Design review of a nanobody against a Nudix hydrolase domain-containing protein from Candidatus Magasanikbacteria

Target sequence: MKNDDKKIYLGVYGIFIQNEKILVIKKARGPYTGQYDLPGGGLNFDENVEDALKREFVEETNAVIKETNLIGINEYRCQYKKEDGKMKDFHHLGIYYKVDITVENLKTSPDGQDSNGALFVDIKDLNSKNTSPIAFGMILKAYTLSSTTKSTTENN

Starting nanobody, numbered sequentially along the chain: QVQLVESGGGSVQAGGSLRLSCAASGNISRFYALGWFRQGPGKEREGVASILTINRETYYTDSVKGRFTISQDNAKNTIYLQMNSLKPEDTAMYFCAGPDLGQFDPLNPRSYDYWGRGTQVTVSS

This is the structural model for those sequences.
Amino acid sequence: MKNDDKKIYLGVYGIFIQNEKILVIKKARGPYTGQYDLPGGGLNFDENVEDALKREFVEETNAVIKETNLIGINEYRCQYKKEDGKMKDFHHLGIYYKVDITVENLKTSPDGQDSNGALFVDIKDLNSKNTSPIAFGMILKAYTLSSTTKSTTENN
Amino acid sequence: QVQLVESGGGSVQAGGSLRLSCAASGNISRFYALGWFRQGPGKEREGVASILTINRETYYTDSVKGRFTISQDNAKNTIYLQMNSLKPEDTAMYFCAGPDLGQFDPLNPRSYDYWGRGTQVTVSS
């Protein structure tokens, strides 16, 4: 494997949870194909991280981000076979934000590229098999933080 | 500051049973999962079982499937490991653990950040 076949993919992603449902996309390409993943993606060279996140949300979901709160970073490594039969060494680094959004007309249709559309799913239906491994733990963390805050408020 | 405290270890004959408990103090709601790990003499720590708090999804290493059961009580502050049909190779120090980061591999010790002191399980022939 030559050095020019090894790249770190850096992406920025947003987690929006409301009414026990989470905004996701269905992956059309790459090592996570067929799994739920978060809206987001890579940065253009001259973009700040939050600008890239806002652009990707509009492009993939038609949602406009109003607020962001950093949750953390995650990474995932794997090898997967491309359509030409060659193995690709994949190293994914992700920056994860909890977001607040507005959306008038959710983009539910496939775009023919990276996304088979955006949708809301019941967060309890997500599992380690149907959700991209880099996103799954971050989603669980974000949900637990939201549930902890709500539980504390209700007990008072 | 969260502390994890294991209990229920001891000595038992092969074929016997033990029930381990792991109680958390502090803000346990930080944990989206809790797991049991074990370390035998001269061996590396290995995953045994874990449970997700959101949907009760469970994970078991192959050597304990059908014999061990992880569960969480109604208070959600305590998990248990029911160990049946114990074998001498189950002898180990057993640890409870919880993650703080988003990198979640349910049976990988490196995915877990908070650890108890452990409780000894000894299974004699």

All structures and outcomes described here were predicted by computation at the binding interface, not measured.

The first mutant carried N55L in CDR2, and its predicted effect on affinity was beneficial. The binder's Asn55 had hydrogen-bonded to the backbone of the target's Leu126, whereas leucine lay against the target's Ile123, Lys124 and Tyr143. This largely nonpolar patch probably rewards burial more than a single hydrogen bond. The binder's Ile54 also traded the target's Ile123 for Thr144, its Tyr32 reached Gly137, and its Asp100 gained a salt bridge to Lys141. This mutant became the working design.

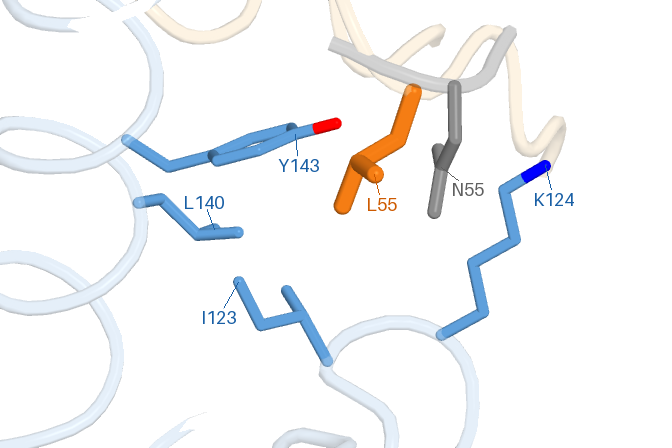
N55L near target Ile123, Lys124, Leu140 and Tyr143, with the earlier binder overlaid on the new pose, the old side chain gray, the new one orange and target residues blue. Dashes in these pictures mark polar contacts in a single prediction; the text follows the consensus of the predictions, so the two can differ.

The binder was next altered by I54V/Q103A, which tightened its modelled grip. Both smaller side chains kept their target partners: Tyr143, Thr144 and Ser147 for Val54, and Tyr76 and Pro133 for Ala103 in CDR3. The binder's Phe104 gained a backbone-to-backbone hydrogen bond with the target's Pro133, so the trimming may have let CDR3 settle closer. Neither substitution could be credited alone, and both were carried forward.

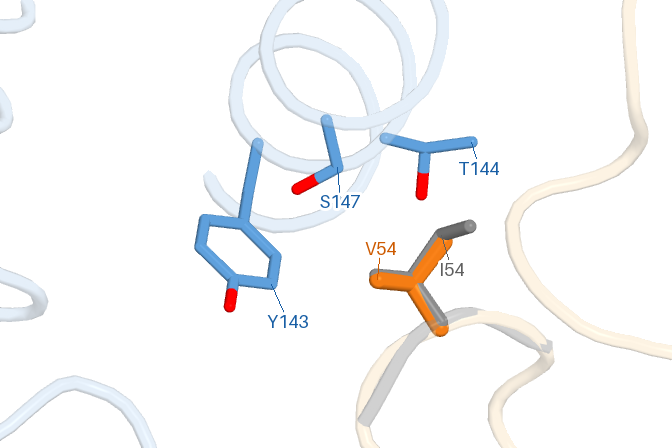
I54V beside target Tyr143, Thr144 and Ser147.

L101Q/F104I, in CDR3, was predicted to destabilize the complex severely. Leu101 had only grazed the target's Ile73, Asn74 and Lys141, while Phe104 had rested on the target's Phe136, Gly137 and Leu140. The mutant could not be placed reliably, so its contacts were unknown. Losing an aromatic ring from that hydrophobic surface is a plausible cause, though the two substitutions were not separated.

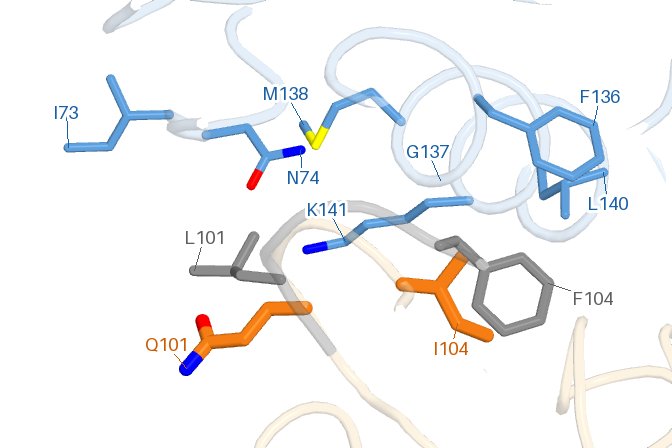
L101Q/F104I with target Ile73, Asn74, Phe136, Gly137, Met138, Leu140 and Lys141.

I read R30D/F31R, in CDR1, as a large loss for predicted binding. Arg30 had made no consistent contact and Phe31 had just brushed the target's Thr144, yet the mutant had no dependable binding mode. Such sparse contacts do not explain the result. The charge changes may have disturbed the loop itself.

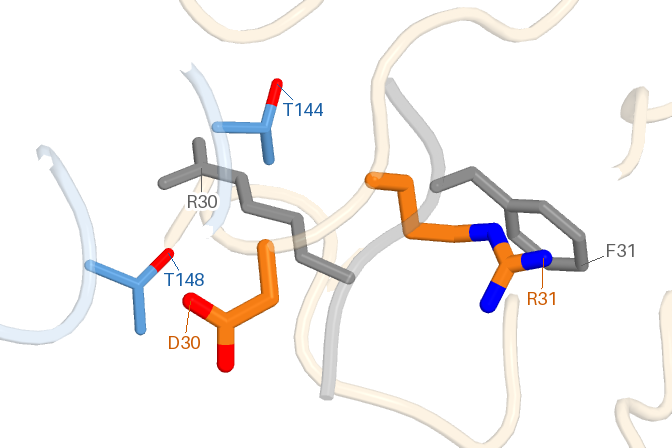
R30D/F31R overlaid on the earlier pose, near target Thr144 and Thr148.

Following S29G/L52K, the target was expected to be bound far less well than by the working design. Ser29 in CDR1 had no lasting contact by this stage, but Leu52 in CDR2 had leaned on the target's Leu140. The mutant's position was uncertain. Lysine would bring a charge to a hydrophobic contact and glycine could loosen CDR1, and either might have contributed.

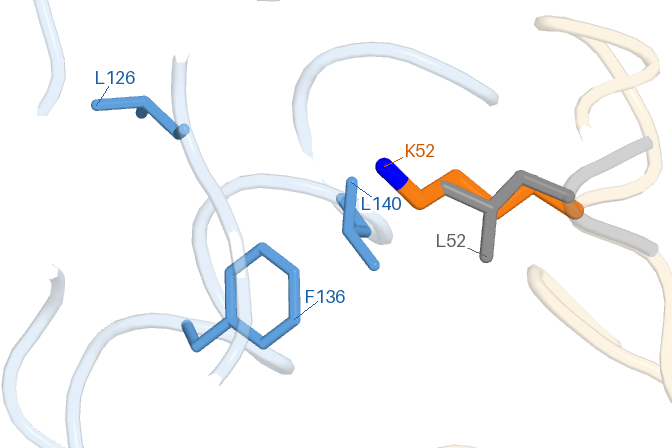
L52K near target Leu126, Phe136 and Leu140.

For L101D, essentially no effect on affinity was expected. The binder gave up leucine's faint contacts with the target's Ile73, Asn74 and Lys141 for a salt bridge to Lys141. The binder's Asp100 already paired with that lysine, so a second acid may have only repaid the cost of shedding its bound water. The working design kept Leu101.

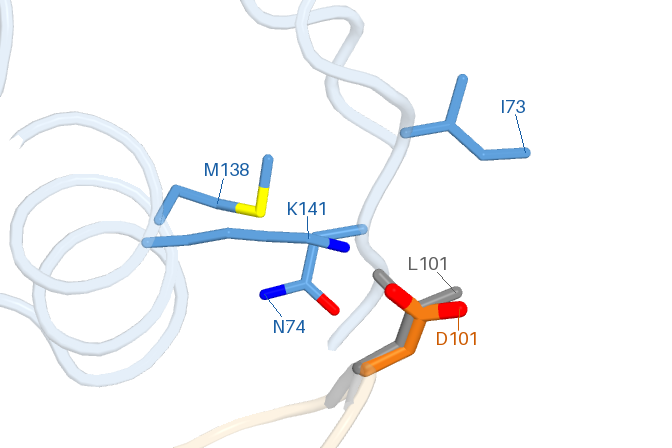
L101D with target Ile73, Asn74, Met138 and Lys141.

Altering the binder by Y32I/L52A greatly loosened its computed grip. Tyr32 in CDR1 had covered the target's Gly137, Leu140 and Lys141, and Leu52 had met Leu140 too. No trustworthy pose emerged. Both replacements were nonpolar but smaller, which suggests that hydrophobicity is not enough here without the size and shape to cover Leu140.

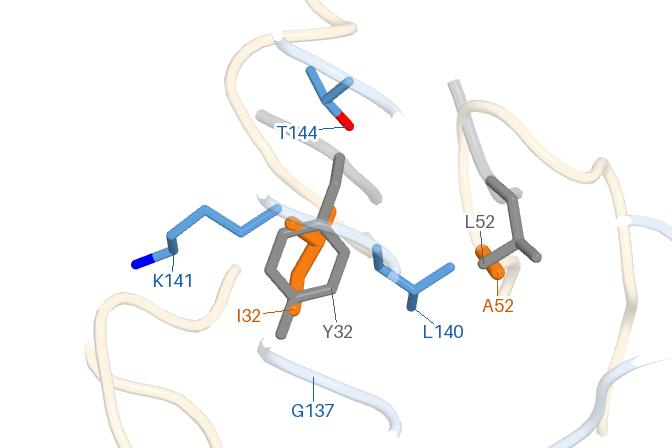
Y32I/L52A near target Gly137, Leu140, Lys141 and Thr144.

D100N/G102L, in CDR3, strongly destabilized the modelled complex. Neutral Asn100 lost the salt bridge to the target's Lys141 and found no stable alternative. Leu102 kept glycine's backbone hydrogen bond to the target's Asn74 but added no contact. The missing charge pair probably mattered, although bulk at position 102 may have shared the blame.

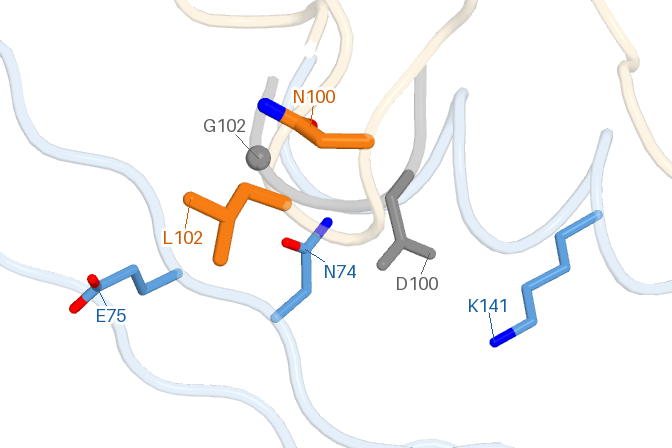
D100N/G102L with target Asn74, Glu75 and Lys141.

To my reading, F31E/A103V was a heavy loss for predicted binding. Like the residues they replaced, Glu31 skimmed the target's Thr144 and Val103 sat on the target's Tyr76 and Pro133. However, the backbone hydrogen bond from the binder's Phe104 to Pro133 disappeared. That bond had arrived along with Ala103, so branched valine may have held the loop away. A cost from the new charge at position 31 could not be excluded.

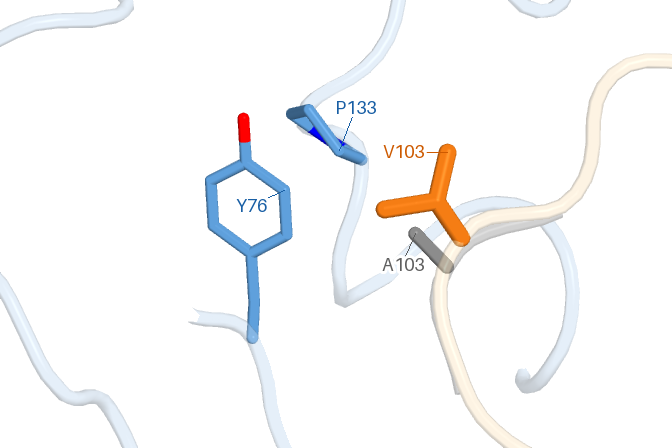
A103V beside target Tyr76 and Pro133.

After G102Y, the model had the target bound less well than by the working design. Tyr102 preserved the backbone hydrogen bond to the target's Asn74 and added packing against its Glu75, so the contacts alone do not explain the decline. Glycine may permit a backbone shape or close approach that large side chains hinder. Gly102 stayed.

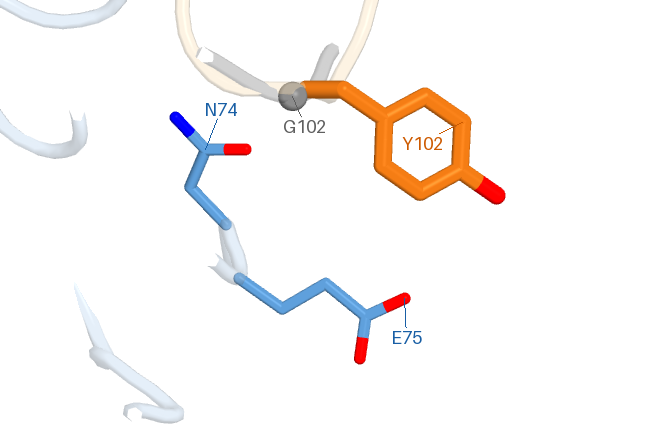
G102Y beside target Asn74 and Glu75.

The computed effect of V54F/E57I, in CDR2, on affinity was beneficial. Phe54 retained valine's contacts with the target's Tyr143, Thr144 and Ser147 and reached along the helix to Thr148. Glu57 had scarcely met the target's Lys124, whereas Ile57 packed against it, presumably along the lysine's hydrocarbon stem. Broader nonpolar coverage likely helped, though the share of each substitution was unknown. The pair entered the working design.

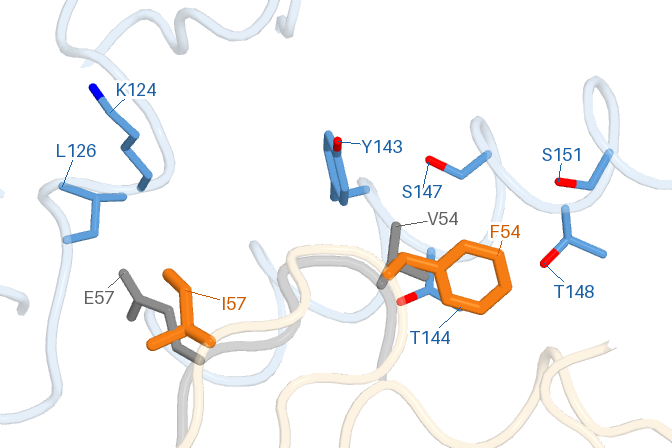
V54F/E57I with target Lys124, Leu126, Tyr143, Thr144, Ser147, Thr148 and Ser151.

This updated binder was then altered by G102Y, and its predicted grip loosened. Tyr102 again held the target's Asn74 through its backbone and lay against Glu75. This time the binder's Asp100 also lost a backbone hydrogen bond to the target's Lys141, consistent with the ring displacing nearby parts of CDR3.

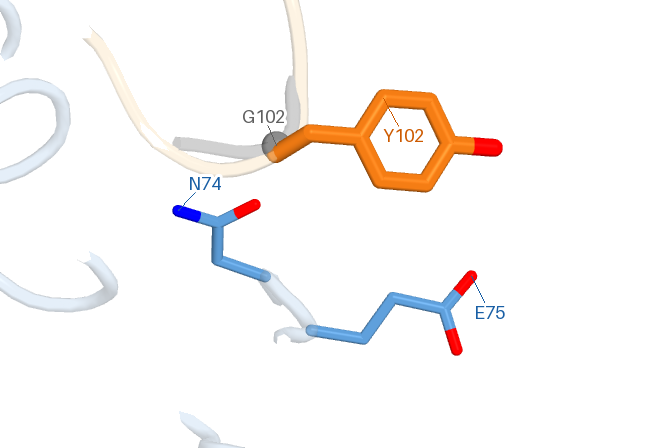
G102Y in the Phe54/Ile57 binder, with target Asn74 and Glu75.

L101D/G102Y was computed to destabilize the complex sharply. It replaced the residue lightly touching the target's Ile73, Asn74 and Lys141 and the glycine bonded to Asn74, and no credible pose was found. L101D had been neutral in an earlier background and G102Y alone had cost less, so the loop may tolerate aspartate only while its neighbour remains flexible.

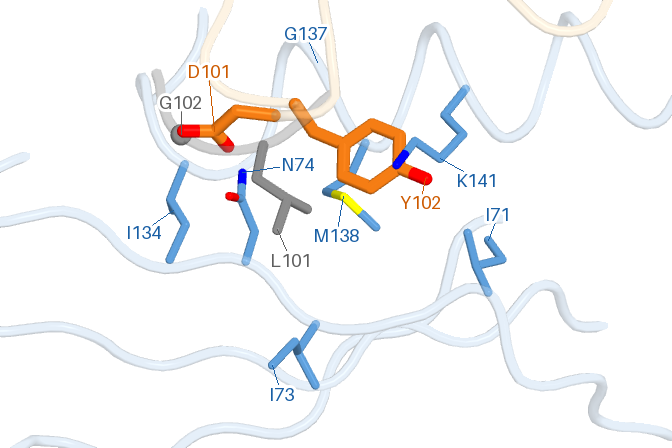
L101D/G102Y overlaid on the earlier pose, with target Ile71, Ile73, Asn74, Ile134, Gly137, Met138 and Lys141.

I took F54V/G102Y to be a loss for modelled binding. Val54 no longer reached the target's Thr148, and Tyr102 repeated its contacts with the target's Asn74 and Glu75. The binder also lost Asp100's backbone bond to Lys141 and Asp105's contact with the target's Ser128. G102Y alone had produced a similar decline, so this mutant said little about the separate worth of Phe54.

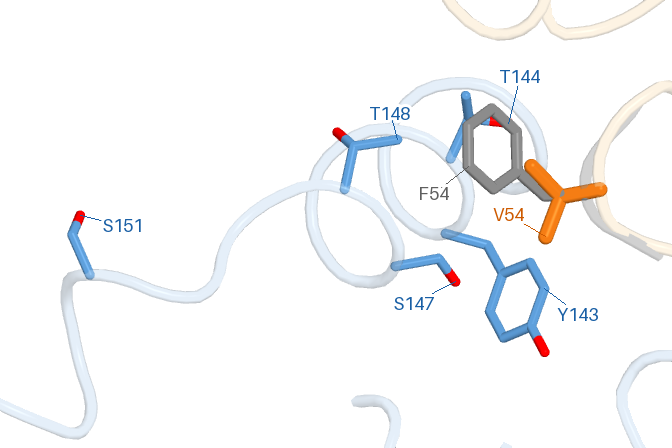
F54V with target Tyr143, Thr144, Ser147, Thr148 and Ser151.

Following G102Y/N108D, the target was expected to be held more weakly than by the working design. The binder's position 108 in CDR3 stayed clear of regular contact as either asparagine or aspartate, while Tyr102 met the target's Asn74 and Glu75 as before. The added charge evidently did not offset the tyrosine, and neither substitution was kept.

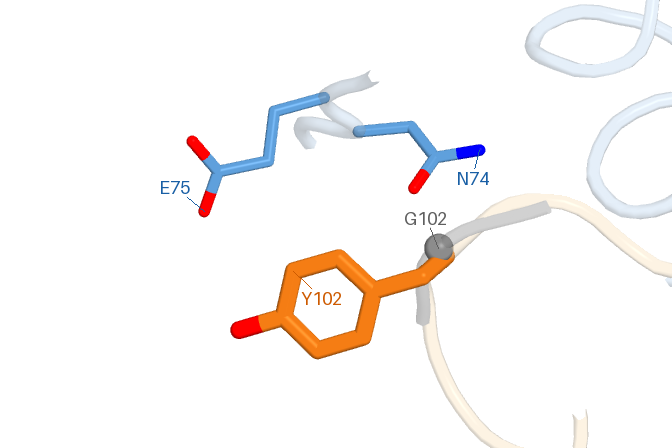
G102Y from the G102Y/N108D mutant, beside target Asn74 and Glu75.

The best design overall carried I54F/N55L/E57I/Q103A. It was predicted to bind far better than the starting nanobody, with a confidently modelled interface.

Final sequence: QVQLVESGGGSVQAGGSLRLSCAASGNISRFYALGWFRQGPGKEREGVASILTFLRITYYTDSVKGRFTISQDNAKNTIYLQMNSLKPEDTAMYFCAGPDLGAFDPLNPRSYDYWGRGTQVTVSS

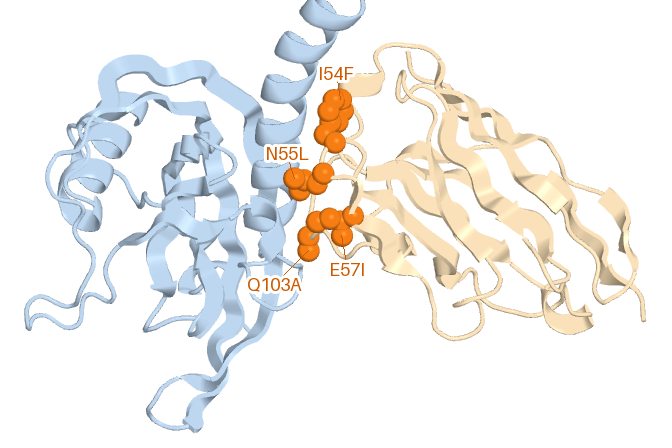
The whole final complex, with the target pale blue, the binder pale orange and side chains that differ from the start as orange spheres.

For this target, the predictions favor broad hydrophobic coverage of its helices. In CDR2, that meant leucine at position 55 against the target's Ile123 and Tyr143, together with the jointly introduced Phe54 along Tyr143 to Thr148 and Ile57 on Lys124. The binder's Tyr32, Leu52 and Phe104 converge on the target's Leu140 and are best preserved, although each was changed only in a double mutant.

In CDR3, the predictions favor an acid at position 100 for the target's Lys141, glycine at 102 beside its Asn74, and a small residue such as alanine at 103 against its Tyr76 and Pro133. A second acid at 101 offered no advantage. They argue against bulk at 102 and, less directly, against valine at 103, a charge at 31, and smaller or charged side chains around the target's Leu140.